# Reading the interface of a minibinder against a TIGR03086 family protein

The target is a TIGR03086 family protein from Actinomycetota: MIGTSTDETPAERFARRAQDLFATVDAVAPDRWDDPSPCEGWTVRDVARHVVDVQGTFAGFVDRELQPFASVDDDPAQAVRSSVSQVLALLEDPEVAQQPHTGVFGASTFEATTDRFASVDLVIHRWDLGTGAGVPVALDERDVAACLADVDALPPDLREMMRTAGAFGPELTPPEGADAQTRLLATLGRKAW

The starting design is a 63-residue minibinder: MKRFEKPEELLEYVKEEGKDLTSSELQRIIYDVLDKVAENPDSLSDEEMKAFYEILKEIKENQ

Computed backbone of the complex, before any changes:
């Protein structure tokens, strides 16, 4: 019966998504990092840079700085692994995960905000990285279903705000009969056909 | 970072101080706005939603 997001804690979900991302990143050939990605104007390396920057931003919500790691320019795979693993470690510490984060409104816990945004980034940008580098990506069905349900539940005003913030591009119309992954990616402005 | 009770106050802050904020600080504000709106969008007035939207536009156009 239900199963859904209640089968994993936010930390468990982030960890699983991180491992999926790491497998894709480890498969990127060294000479493919500067290839174009599905994100207009971004190389595969630029997508990795964005993933790394997001981890630093989220650590900042609980007044942490990430410990040093290789730059995305020198070793993008290590940069992704180290930055994402450090945020996972914060989620695995209940005293940190349950903190109200230090944002301007102070309402959500670090755990809730990270699960809503940074964790989803690991799923979507895994597809961007792999696709740009020629590494096939099949997203986990649980993640596809959860992301589709979230987008389907968005009120129009919130959807427009997320687009204005750069969270996703203009919605595309997928081919008739497209599978769930292709439909999700189209909703997020990605052409996977 | 400074805390706010109302989105109109944050909008004024971004208009007045936004050019002095780092990219990281501006990105944190974006996530805070999206998080606040996503928690309970039906509880927000039209005026509050408009203010949140203007905050995001102000940040995007300047950074």
């Amino acid at each position: 019966m239900i199963g859904t997001s209640t089968d994993e804690t936010p930390a468990e979900r982030f960890a699983r998504r991180a491992q999926d991302l790491f497998a894709t990143v480890d498969a990127v050939a060294p000479d493919r990092w500067d290839d174009p990605s599905p994100c207009e104007g971004w190389t595969v390396r630029d997508v990795a840079r964005h993933v790394v920057d997001v981890q630093g931003t989220f650590a900042g919500f609980v007044d942490r700085e990430l410990q040093p790691f290789a730059s995305v320019d020198d070793d993008p795979a290590q940069a992704v692994r180290s930055s994402v693993s450090q945020v996972l470690a914060l989620l695995e510490d209940p005293e940190v995960a349950q903190q109200p984060h230090t944002g301007v409104f102070g309402a959500s816990t670090f755990e809730a905000t990270t699960d809503r945004f940074a964790s989803v980034d690991l799923v979507i940008h895994r597809w961007d990285l792999g696709t740009g580098a020629g590494v096939p990506v099949a997203l986990d069905e649980r993640d596809v279903a959860a992301c589709l349900a979230d987008v389907d539940a968005l009120p129009p005003d919130l959807r427009e705000m997320m687009r204005t913030a750069g969270a996703f591009g203009p919605e595309l119309t997928p081919p008739e009969g497209a599978d769930a992954q292709t439909r999700l990616l189209a909703t997020l402005g990605r052409k996977a056909w | 970072m400074k805390r706010f009770e109302k989105p109109e106050e944050l909008l004024e802050y971004v208009k007045e101080e936004g050019k002095d904020l780092t990219s990281s600080e501006l990105q944190r504000i974006i996530y805070d706005v999206l998080d606040k709106v996503a928690e309970n969008p039906d509880s927000l007035s039209d005026e509050e939603m408009k203010a949140f939207y203007e905050i995001l536009k102000e940040i995007k156009e300047n950074q």

The binder has three helices. Helix 2 lies across the target's F58, F61 and F117, while helix 3 covers the surface around the target's M161. The binder's N-terminal region meets a target loop bearing V104 and F105. Every structure and effect on binding described here comes from computation rather than experiment.

Each design mutates the current lead, initially the starting design.

## 1. L10->Y/D32->E

With L10->Y/D32->E, predicted affinity falls far below the starting design's. L10, in helix 1, rests against the target's F105, and D32, in helix 2, hydrogen-bonds to the target's V104 backbone. The larger replacements may crowd this loop, but no reliable pose emerges to check.

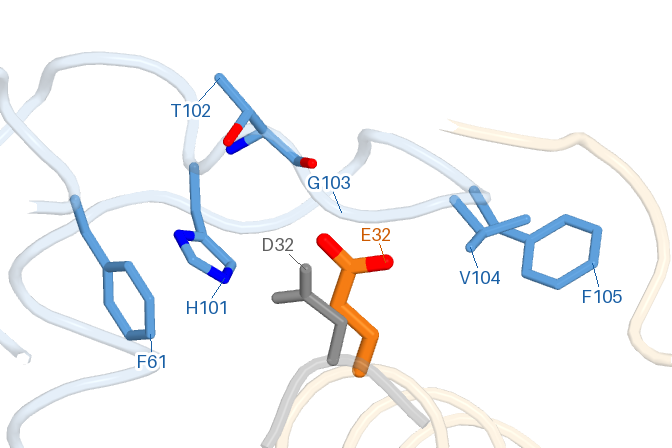
D32->E near the target's F61 and H101–F105, with the old side chain gray, the new one orange and target residues blue. Throughout, dashed lines are the polar contacts of just the one model drawn; some don't hold up in repeat predictions, and the text doesn't count them.

## 2. D46->K

D46->K leaves predicted binding essentially unchanged. Neither side chain at this helix 3 position steadily touches the target, which probably explains why reversing the charge matters so little. The current lead stays.

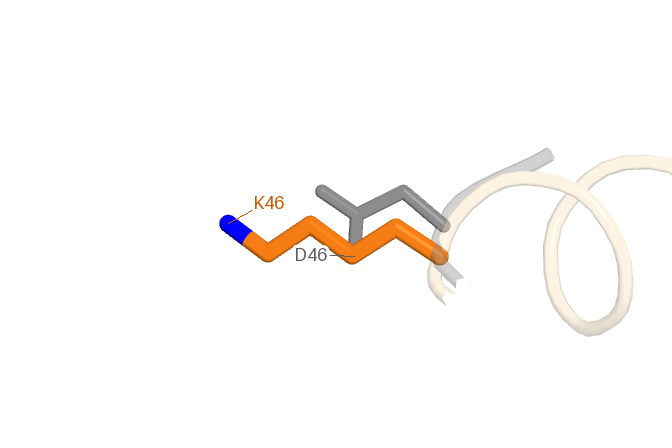
D46->K, with no target residue close enough to draw.

## 3. L34->Q

For predicted binding, L34->Q is detrimental. In helix 2, leucine nestles among the target's F117, M161 and M162, whereas glutamine loses M161. A polar amide probably suits this greasy patch poorly.

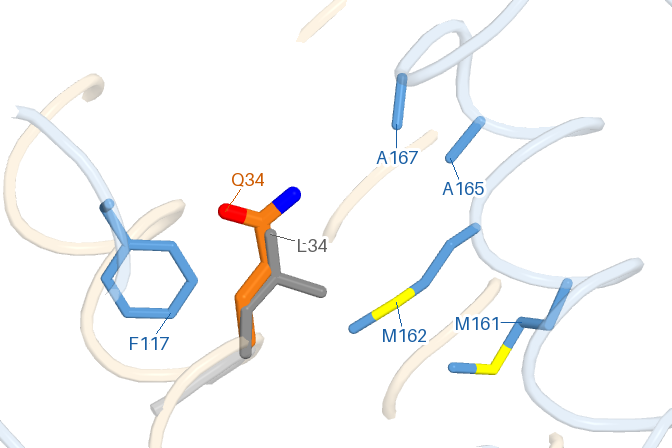
L34->Q beside the target's F117, M161 and M162.

## 4. Y31->S

Y31->S scores worse than the current lead in the computation. The tyrosine, on helix 2, contacts the target's T57, F58, F61 and F117. Serine yields no dependable pose, plausibly because it cannot fill this aromatic site.

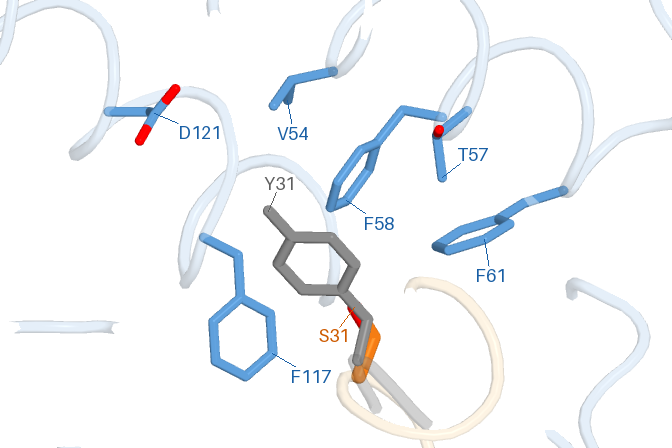
Y31->S among the target's T57, F58, F61 and F117.

## 5. F4->Q/R28->H

F4->Q/R28->H is predicted to be a severe impairment. F4 holds the target's V104 through nonpolar contact and a backbone hydrogen bond, while R28, in helix 2, reaches the target's F61 and T102. The variant's placement is uncertain, and the blame cannot be divided.

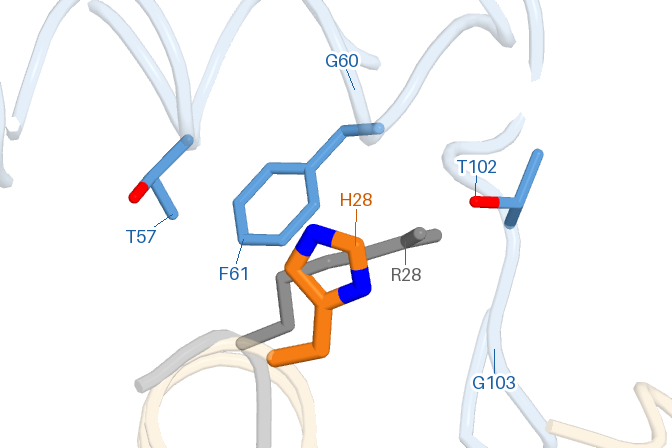
R28->H near the target's F61 and T102.

## 6. R28->M/D46->K

The R28->M/D46->K variant is predicted to outperform the current lead and replaces it, carrying both mutations forward. Methionine gives up arginine's hydrogen bonds to the target's T102 but lies along its T57, G60 and F61. K46 still makes no steady contact and was neutral alone, so M28 is the likely cause, perhaps because a flexible nonpolar chain fits this helical surface.

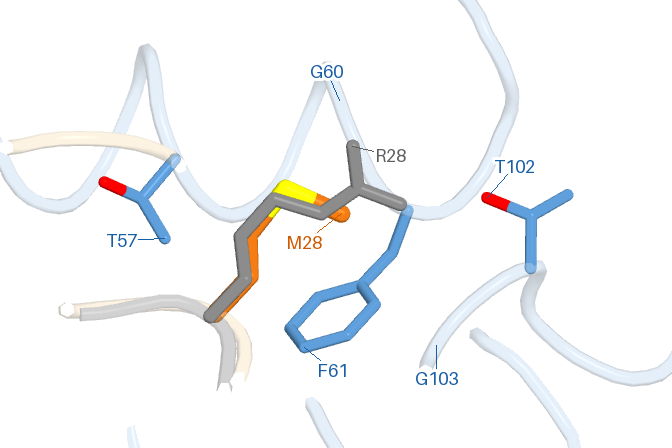
R28->M beside the target's T57, G60, F61 and T102.

## 7. F4->W/V33->W

Predicted affinity drops steeply with F4->W/V33->W. F4 adjoins the target's V104, and V33, in helix 2, only grazes its F105 and M161. Tryptophan may be too bulky at either site, though without a trustworthy pose this is conjecture.

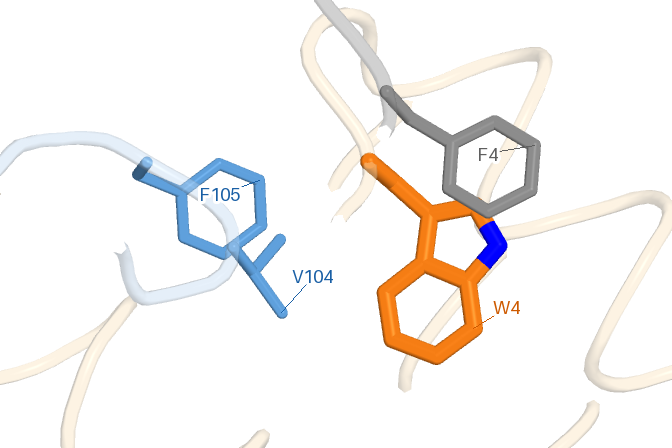
F4->W next to the target's V104 and F105.

## 8. L56->I

L56->I is a predicted improvement and joins the current lead. In helix 3, isoleucine keeps leucine's contacts with the target's M161 and A165 and adds T164. The binder's Y53 and K60 also gain hydrogen bonds, to the target's T164 and A165 backbone respectively, suggesting that the differently branched side chain seats the helix better.

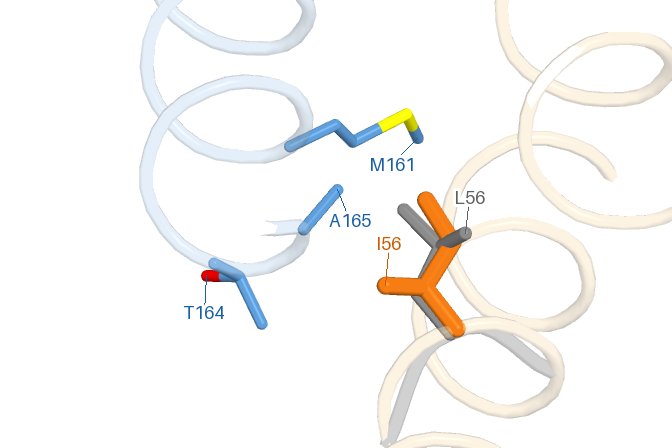
L56->I against the target's M161, T164 and A165.

## 9. D32->S/K36->Y

D32->S/K36->Y is beneficial for predicted binding, and both helix 2 mutations are kept. Serine touches less of the target loop than aspartate but retains the hydrogen bond to its V104 backbone. Tyrosine lies against the target's F105 and G106, where lysine met F105 and A107. Shedding charge and adding a ring may suit this largely nonpolar loop, but neither mutation can be credited alone.

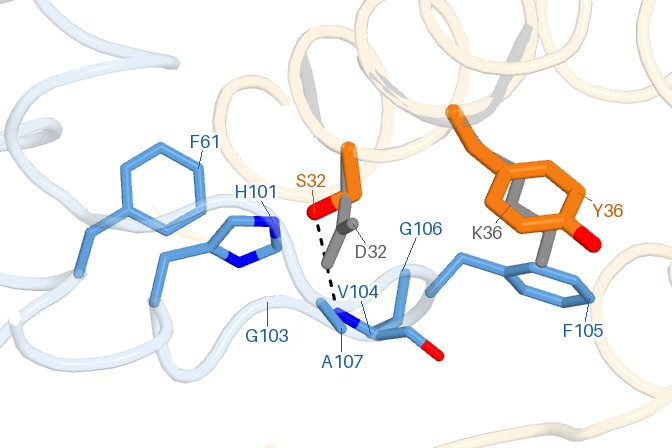
D32->S/K36->Y along the target's G103–A107.

## 10. I30->K/Y36->K

I30->K/Y36->K computes as worse than the current lead. In helix 2, K30 presses against the target's A165, which isoleucine merely brushed. Lysine at 36 keeps the target's F105 but loses G106. Either the missing ring or a new charge beside a nonpolar surface could be responsible.

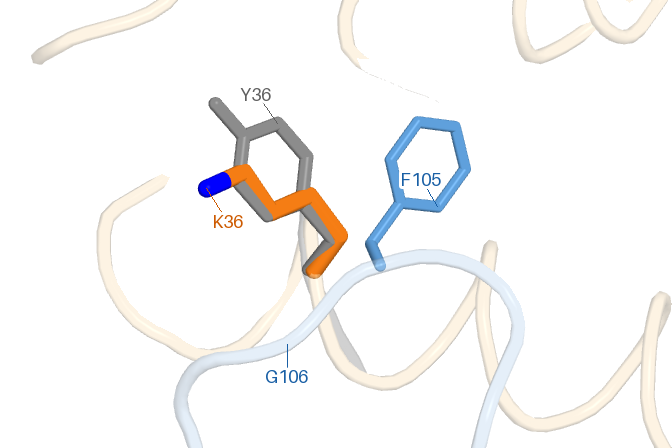
Y36->K beside the target's F105 and G106.

## 11. R3->I/Y53->F

The prediction for R3->I/Y53->F is a major impairment. Isoleucine touches the target's V104 but cannot reproduce arginine's hydrogen bonds to the G103 and G106 backbone. Phenylalanine stays on the target's M161 but lacks the hydroxyl that bonded to T164. Both polar losses may contribute.

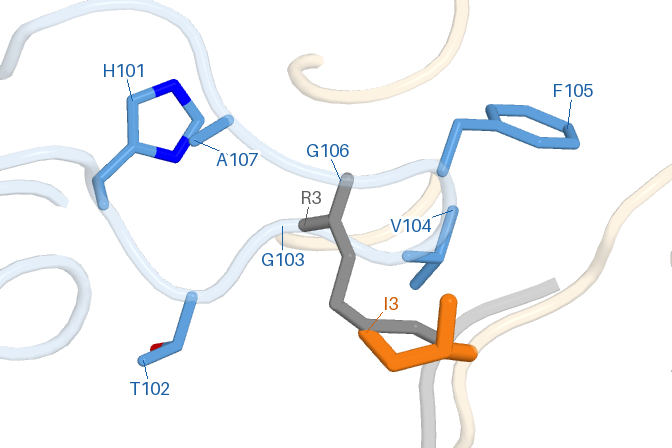
R3->I near the target's G103, V104 and G106.

## 12. D35->Y/Y53->W

The D35->Y/Y53->W variant performs far worse in the prediction. D35, in helix 2, forms a salt bridge with the target's R116 and a hydrogen bond with its S108. Tyrosine removes that negative charge, while tryptophan removes Y53's hydroxyl. No credible pose shows which matters more.

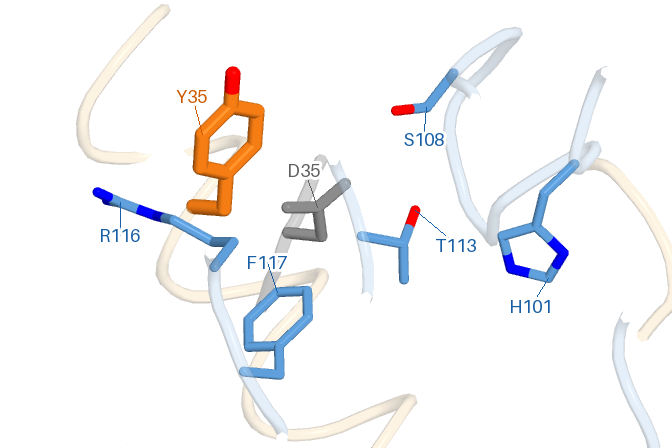
D35->Y near the target's S108, T113, R116 and F117.

## 13. M28->Y/Y36->W

With M28->Y/Y36->W, predicted affinity is greatly diminished. The binder shifts, and Y28 leaves the target's T57 and G60 for a site including F58, V104 and F117. W36 retains only the target's F105, and the binder's R3 loses its bonds to the G103 and G106 backbone. The bigger side chains may disrupt the overall fit, even though Y28 itself is well surrounded.

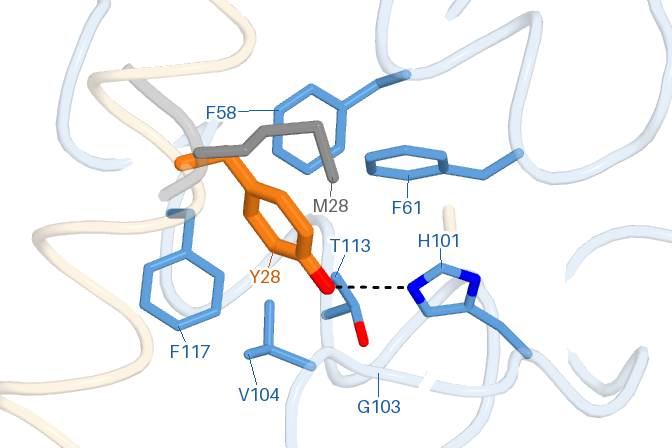
M28->Y among the target's F58, F61, H101 and F117, with the old binder laid onto the new pose.

## 14. R3->W

R3->W is a predicted regression from the current lead. Tryptophan touches the target's F105 and G106, but arginine's hydrogen bonds to the loop backbone disappear. Aromatic contact apparently cannot compensate for them.

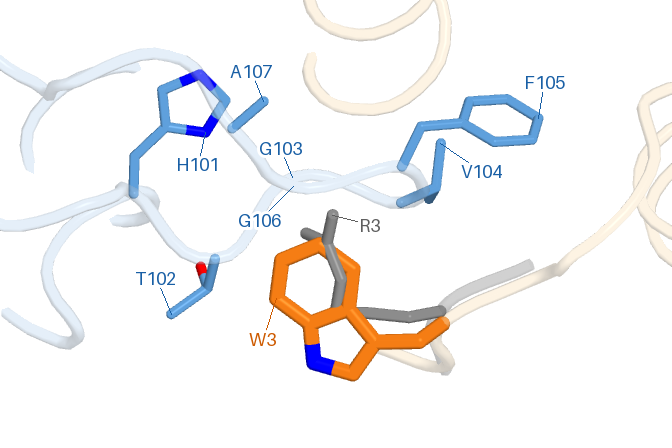
R3->W beside the target's G103, F105 and G106.

## 15. P7->Q/M28->L

P7->Q/M28->L is strongly detrimental to predicted binding, and the pose becomes unreliable. P7, in helix 1, leans on the target's F105, and M28 on its T57, G60 and F61. Glutamine's polarity or leucine's branching could be the problem.

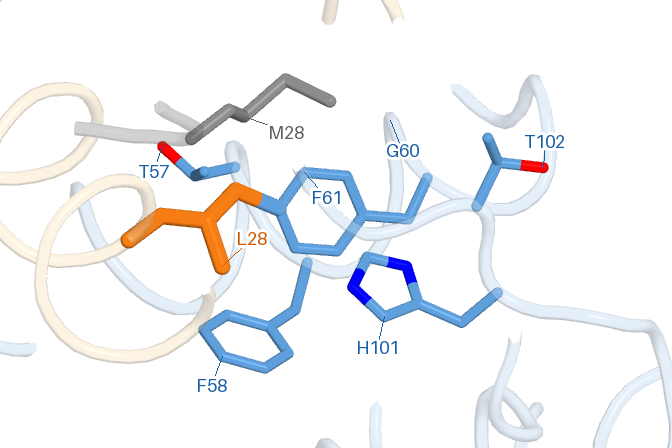
M28->L near the target's T57, G60 and F61.

## 16. R3->K

R3->K computes as roughly equivalent, so the current lead keeps arginine. Lysine preserves hydrogen bonding to the target's G103 and G106 backbone and also reaches that of H101. Together with the isoleucine and tryptophan variants, this suggests the position needs a long, positively charged hydrogen-bond donor.

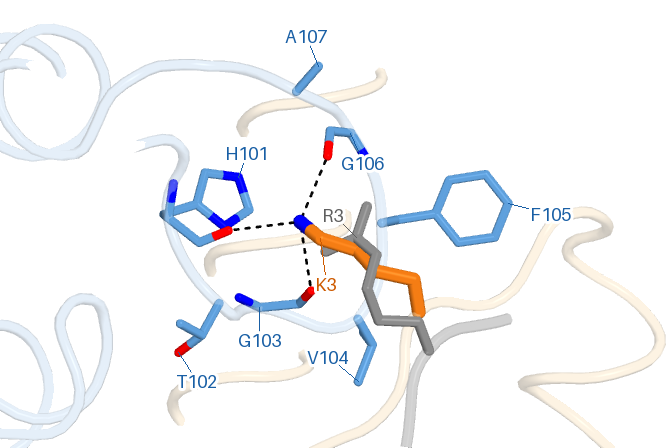
R3->K alongside the target's H101, G103, V104 and G106.

## 17. L10->S

L10->S is predicted to impair binding severely. Leucine contacts the target's V104 and F105, while the serine variant has no well-defined placement. A small polar side chain probably leaves this loop unsupported and may also loosen the binder's own core.

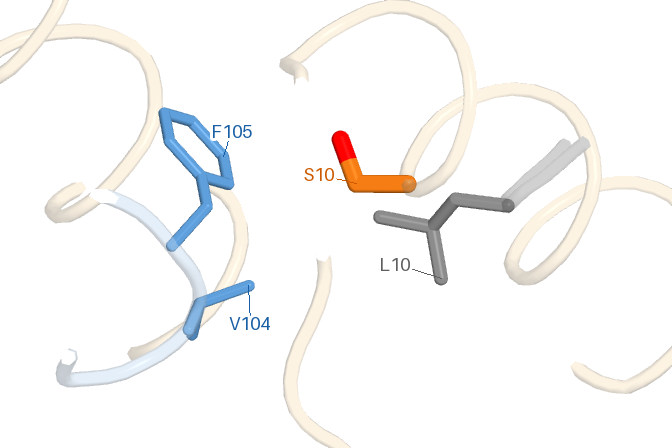
L10->S near the target's V104 and F105.

## What this target wants

The best is design 9, which carries R28->M/D32->S/K36->Y/D46->K/L56->I and is predicted to bind far better than the starting design: MKRFEKPEELLEYVKEEGKDLTSSELQMIIYSVLDYVAENPDSLSKEEMKAFYEIIKEIKENQ

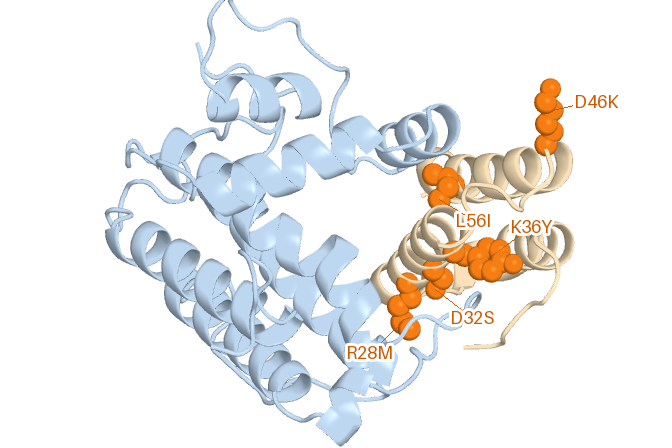
The final complex, with the target pale blue, the binder pale orange and side chains that differ from the start as orange spheres.

The predictions favor a nonpolar cradle for the target's V104 and F105, built from the binder's F4, P7 and L10, with the evidence clearest for leucine at 10. Along that same loop they favor arginine or lysine at binder position 3, and serine at 32 combined with tyrosine at 36.

In the center, they favor the binder's aromatic Y31 among the target's phenylalanines, hydrophobic L34 by the target's methionines, and flexible M28 beside the target's F61. On helix 3, isoleucine is preferred to leucine at 56, and position 46 tolerates either charge. The binder's acidic D35 and hydroxyl-bearing Y53 look worth keeping, although neither was changed alone.

The predictions disfavor small polar side chains at binder positions 10 and 31, a polar one at 34, and trading away the hydrogen bonds at 3. Added bulk also deserves caution, since every design that introduced tryptophan is predicted to bind worse.